The target is a DUF2292 domain-containing protein from Alphaproteobacteria.

Target sequence: MFIVQGKPREPEGIEKATADSREEALETASDFLNRGFPFVTVVGDGRVYTVDEFAMTVINRRKHGRSVAR

Starting nanobody, numbered sequentially like the target: EVQLVESGGGLVQPGGSLRLSCTASGMKSIIHAMGWYRQAPGNQRELAATISRAGLTLYADSVKGRFTISRDKNTVYLQMNSLKPEDTAVYYCHLLPLSRYGSLKDYWGQGTQVTVSS

Computed backbone of the complex, before any changes:
Amino acid sequence: MFIVQGKPREPEGIEKATADSREEALETASDFLNRGFPFVTVVGDGRVYTVDEFAMTVINRRKHGRSVAR
Amino acid sequence: EVQLVESGGGLVQPGGSLRLSCTASGMKSIIHAMGWYRQAPGNQRELAATISRAGLTLYADSVKGRFTISRDKNTVYLQMNSLKPEDTAVYYCHLLPLSRYGSLKDYWGQGTQVTVSS
């Protein structure tokens, strides 16, 4: 389970969402970035990631490609 | 719609160099990572190198120190030096972007052949 956190440009609050997979967490983080949140993090694996760092974990888990059928 | 245009492959002698490029067009969302996977005959496709939007890089151990990935906006380059016969493969450009409908969707190029042979 992952927690995606975004701090809106306004000074109030932190928006949080949970995700059950790395792919879902990255989709949510991407949504926060597209909404213009200047600070987005992913919490999981016992640490806090930037979106860039977290995207690399998604790539690293895929570094031996699955089925390449189109 | 997204299109990937790859170039730079070919035939080269061992110890030689090649530079691959790939340009993504039609992309209006954030691209988290761009890079290259490769597939030799009879093998699974495997990551060679990737670079994030802030410049974090990841290389396969087999190419580290010989390949350099770089990115200029929606164009990714792979400088391949000190090429070996085991680098012979089809190299596929890869994008990891945000899907418009909330699903991540990998995009793949058509592939470019790299052959390293005496």

All structures and outcomes here are computed predictions, and none has been tested by experiment.

Problem: What does H32F in the nanobody's CDR1 do?

Solution: Predicted binding is about unchanged, so the starting design remains the baseline. His32 packs against the target's Leu26 and Ala55 and hydrogen-bonds to Ser30. Phenylalanine gives up that bond but also reaches the target's Leu33 and Val51, so added hydrophobic contact may offset the polar loss.

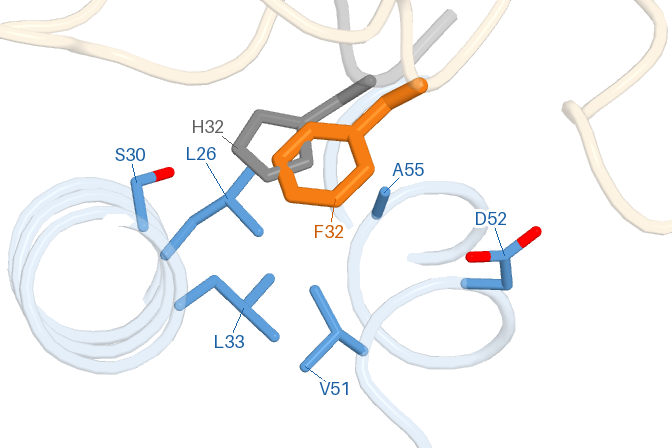
H32F, with the old side chain in gray, the new one in orange, and target residues including Leu26, Ser30 and Leu33 in blue. Each close-up shows one of several predicted models, with close polar atoms joined by dashes; a bond that most other predictions lack is treated as absent in the text.

Problem: How do L56E and L58Y in CDR2 fare together with D106E in CDR3?

Solution: This design ranks lower and is dropped. In the baseline, Leu56 lies against the target's Asp52, Glu53 and Met56, Leu58 meets Asn60, and Asp106 forms a salt bridge with Arg62. Glutamate beside two target acids could be repelled, but the variant has no reliable pose, so the cause stays open.

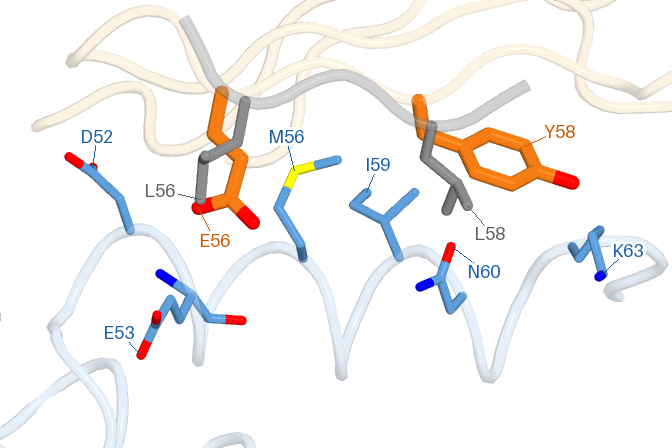
L58Y and L56E, with target Asp52, Glu53, Met56 and Asn60.

Problem: What follows from A33V in CDR1?

Solution: Computed binding goes up sharply, making this the new baseline. Alanine and valine both contact the target's Ile59, while the binder's Leu98 gains packing on Glu27 and its Leu96 loosens from Ile59. Valine's branched side chain probably fills the space against this hydrophobic helix surface better, though the contacts alone hardly explain so large a gain.

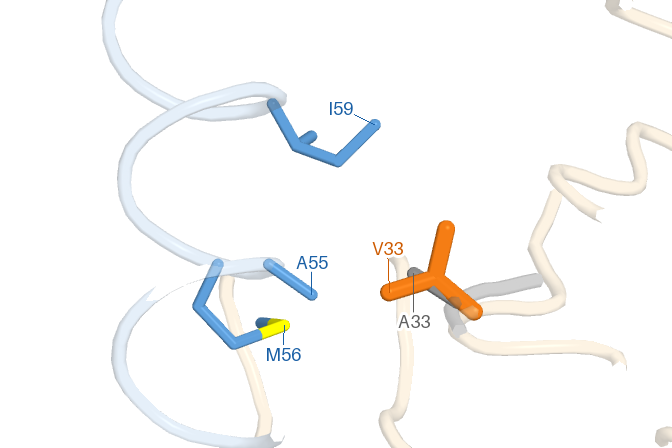
A33V, with target Ala55, Met56 and Ile59.

Problem: What happens with L58N in CDR2?

Solution: The predicted effect is negative, and the baseline stands. Leucine's packing against the target's Asn60 becomes a hydrogen bond, and the binder's Leu56 loses contact with Met56. In this setting, the polar bond apparently does not repay the lost packing.

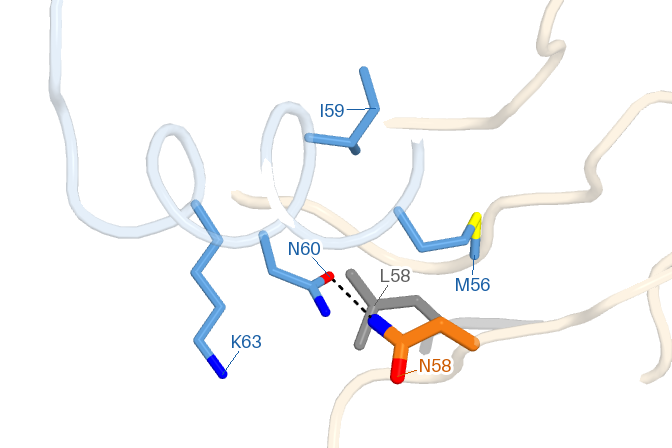
L58N, with target Met56, Ile59 and Asn60.

Problem: Where does the CDR3 combination L96G, G102N and L104I rank?

Solution: It ranks lower and is set aside. Leu96 grazes the target's Leu26, Val58, Ile59 and Arg62, whereas glycine brushes only Ile59. Asn102 adds a backbone hydrogen bond to the target's Glu27, but Ile104 loses leucine's backbone bond to that residue and its packing on Leu26. Thinner hydrophobic coverage may be responsible, though no single swap can be blamed.

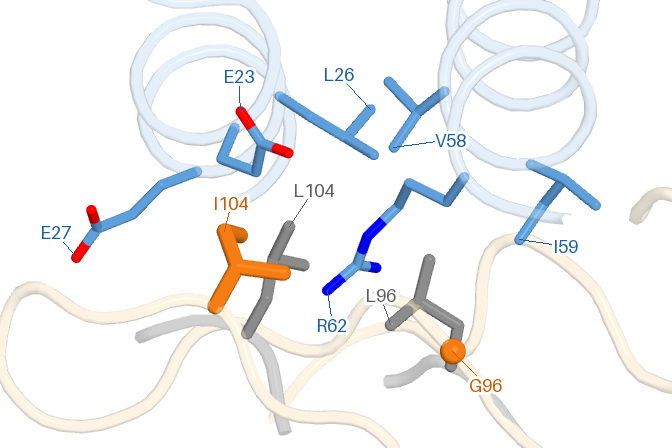
L104I and L96G, with target Leu26, Glu27, Val58 and Ile59.

Problem: How does S103K in CDR3 affect the design?

Solution: It is predicted to bind more tightly and becomes the baseline. Serine hardly reaches the target's Glu27, while the longer lysine packs against it. A positive charge plausibly suits this acidic stretch of helix.

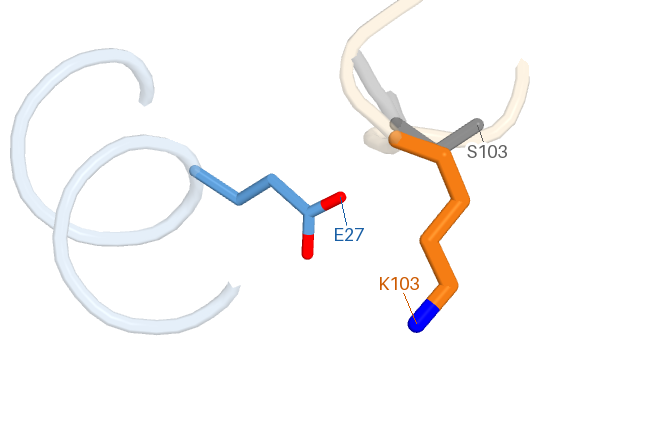
S103K, with target Glu27.

Problem: What does G102N do alone, next to the new lysine?

Solution: The ranking is essentially level, so the baseline keeps Gly102. Glycine skims the target's Glu27, and asparagine skims both Glu27 and Asp31 without forming a firm interaction.

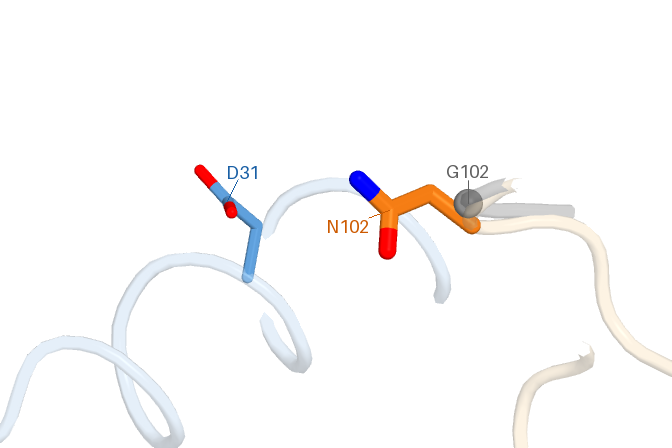
G102N, with target Asp31.

Problem: And if G102N is paired with L98V, also in CDR3?

Solution: Computed binding goes down, and neither swap is kept. Leu98 packs on the target's Glu27 and Ser30, but the shorter valine holds only Ser30, and Asn102 stays peripheral. The binder's Ile30 also leaves the target's Leu33. Since G102N alone is neutral on this baseline, suspicion falls on valine or on the pairing.

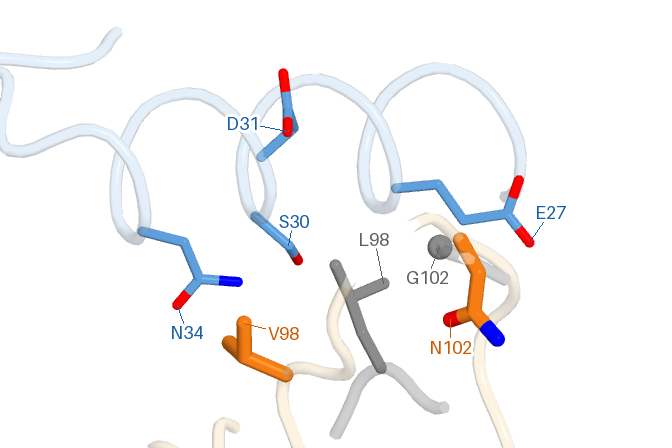
L98V and G102N, with target Glu27, Ser30, Asp31 and Asn34.

Problem: What is the effect of P97L in CDR3?

Solution: The design is inferior by the score and is discarded. Neither proline nor leucine touches the target steadily. Instead CDR1 rearranges: the binder's His32 loses Leu26 and Ser30, while its Ile31 gains Ser30, Leu33 and Val51. Removing proline's backbone constraint may alter how the loops sit together.

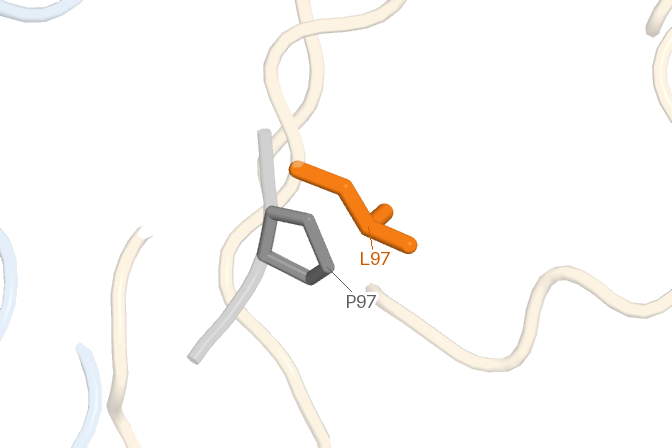
P97L, with no target residue near enough to be drawn.

Problem: What comes of combining L58N, L98V and L104I?

Solution: The predicted effect is positive, and all three enter the baseline. Asn58 trades leucine's packing on the target's Ile59 and Asn60 for glancing contact. Val98 keeps Glu27 and Ser30, and Ile104 keeps Glu23, Leu26 and the backbone bond to Glu27. The binder's Val33 gains the target's Ala55 and Met56, and its Leu96 returns to Ile59. Each swap has appeared in a lower-ranked design, so the gain may reflect a better fit of the whole set.

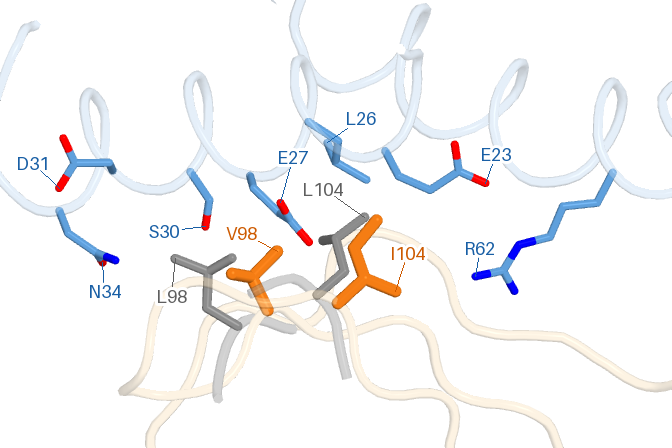
L104I and L98V, with target Glu23, Leu26, Glu27 and Ser30.

Problem: How do two tyrosines, S52Y in CDR2 and V98Y in CDR3, perform?

Solution: The design is predicted to bind far more weakly and is not retained. Tyr52 packs on the target's Asp52, Ala55 and Met56 but lacks serine's hydrogen bond to Asp52. Tyr98 only brushes the target's Glu27 and Ser30, where valine packs. The nanobody shifts position, suggesting that one or both rings are too bulky.

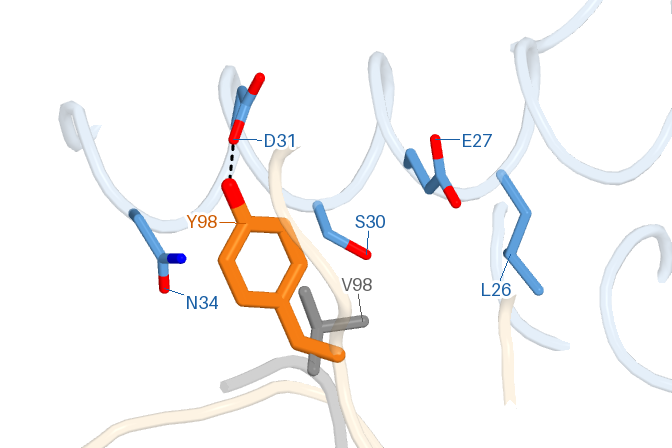
V98Y, with target Leu26, Glu27 and Ser30.

Problem: What does G102N do on the current baseline?

Solution: Here it ranks much lower, so glycine stays. Asparagine now packs against the target's Glu27 and Asp31, and the binder's Lys103 loses a salt bridge with Glu27. The newcomer may displace its neighbour, which would explain why a swap that is neutral in one setting is costly in another.

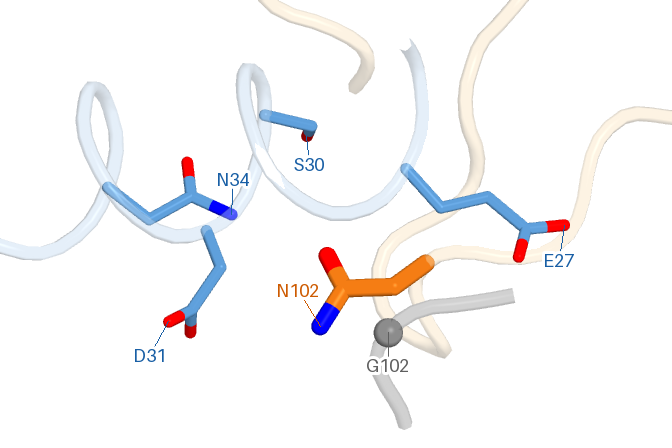
G102N, with target Glu27, Ser30 and Asp31.

Problem: What results from S52N and N58D in CDR2 plus D106N in CDR3?

Solution: Computed binding drops steeply, leaving the baseline unchanged. Asn52 bonds to the backbone of the target's Asp52, while the binder's Arg53 and Ala54 lose their backbone bonds to that aspartate. Neutral Asn106 gives up the salt bridge with the target's Arg62. New salt bridges, from the binder's Asp58 to Lys63 and its Arg53 to Asp52, apparently cannot compensate.

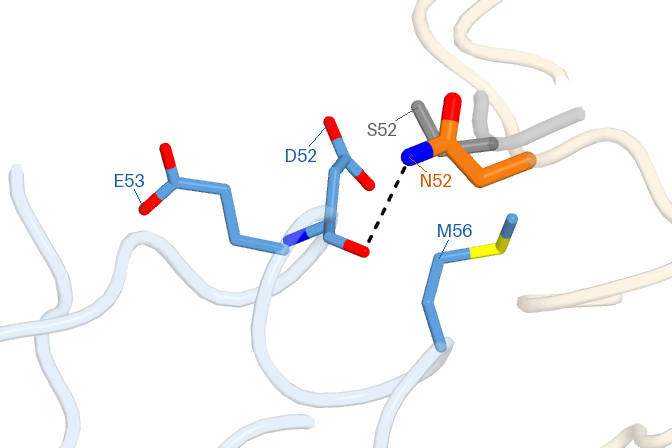
S52N, with target Asp52, Glu53 and Met56.

Problem: How does CDR2 respond to S52I with R53S?

Solution: The predicted effect is strongly negative, and both swaps are dropped. In the baseline, Ser52 and the backbone of Arg53 hydrogen-bond to the target's Asp52. Isoleucine's side chain cannot do so, but with no trustworthy pose for this design, that explanation is tentative.

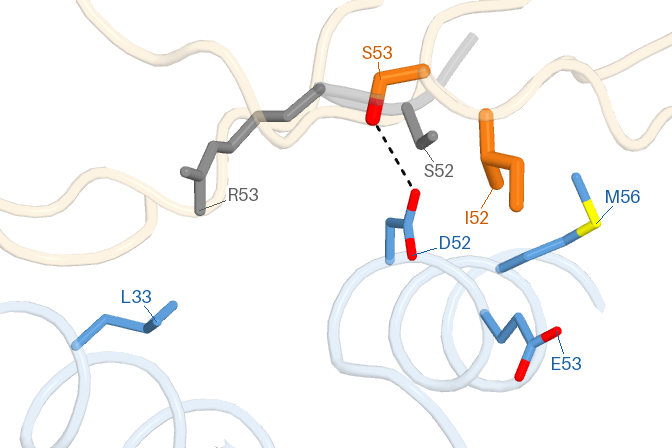
S52I and R53S, with target Asp52, Glu53 and Met56.

Problem: What happens when A54E in CDR2 accompanies P97L in CDR3?

Solution: This design is superior by the score and takes over as baseline. Glu54 retains alanine's packing and backbone bond to the target's Asp52, despite bringing a like charge close. Leu97 still makes no steady contact, and the binder's Ile31 again replaces His32, now covering the target's Leu26, Ser30 and Leu33. P97L alone ranks lower on an earlier baseline, and the contacts do not clearly explain the reversal.

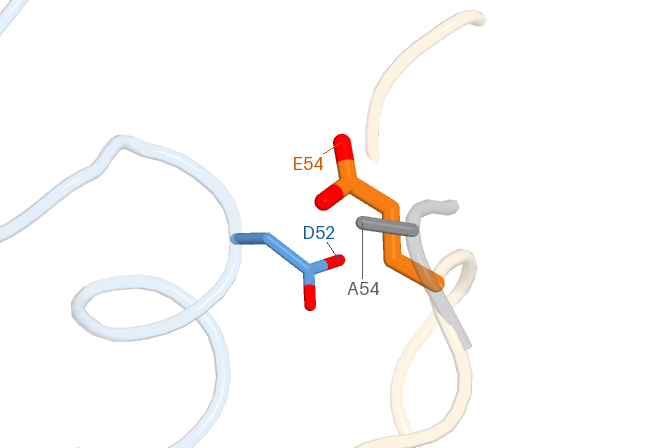
A54E, with target Asp52.

Problem: What do T50Y in CDR2 and I104E in CDR3 bring?

Solution: The design is far inferior by the score, so the baseline holds. Thr50 contacts the target's Met56, whereas tyrosine meets Ile59. Glu104 keeps the backbone bond to the target's Glu27 and gains a salt bridge with Arg62, but loses isoleucine's packing on Leu26 and sits near the acidic Glu23. Repulsion and lost hydrophobic contact are plausible causes, although tyrosine may contribute.

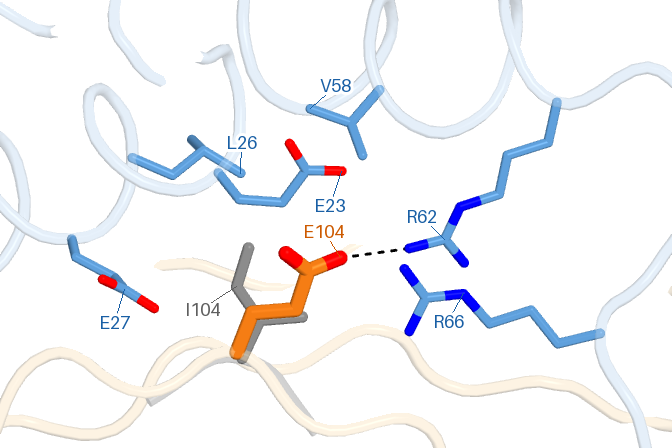
I104E, with target Glu23, Leu26, Glu27 and Arg62.

The best design carries A33V, A54E, L58N, P97L, L98V, S103K and I104 in place of the original leucine (L104I). It ranks far above the start, with a confidently predicted interface.

Final sequence: EVQLVESGGGLVQPGGSLRLSCTASGMKSIIHVMGWYRQAPGNQRELAATISREGLTNYADSVKGRFTISRDKNTVYLQMNSLKPEDTAVYYCHLLLVSRYGKIKDYWGQGTQVTVSS

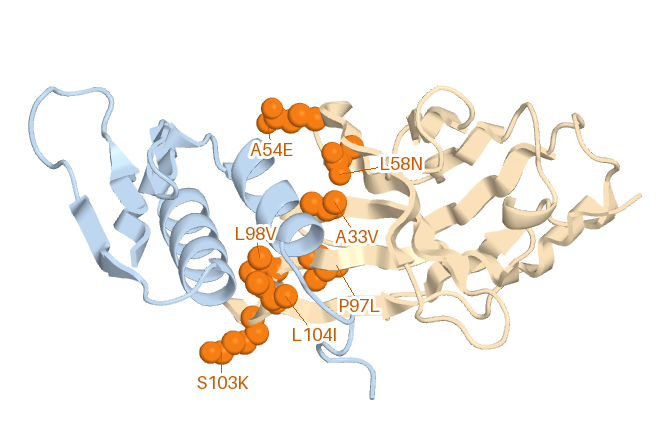
The final complex, with the target in pale blue, the binder in pale orange, and side chains that differ from the start as orange spheres.

The predictions favor medium-sized hydrophobic side chains against the target's helices. The binder's Val33 covers Ala55, Met56 and Ile59, with Leu47 and Leu96 also on Ile59. Its Ile31, Val98 and Ile104 gather around the target's Leu26, and its Ile30 and Ile31 meet Leu33.

The favored designs also answer the target's charges: a small hydrogen-bonding Ser52 and the CDR2 backbone hold Asp52, Lys103 sits by Glu27, and Asp106 pairs with Arg62. Glycine is the safer choice at binder position 102.

The predictions count against designs with larger residues at binder position 52, tyrosine at 50 or 98, glycine at 96, an acid at 56 or 104, or no charge at 106. All of these come from combined swaps, so they are cautions rather than isolated effects, and the outcomes at 58, 97 and 102 show that a swap's value depends on the rest of the design.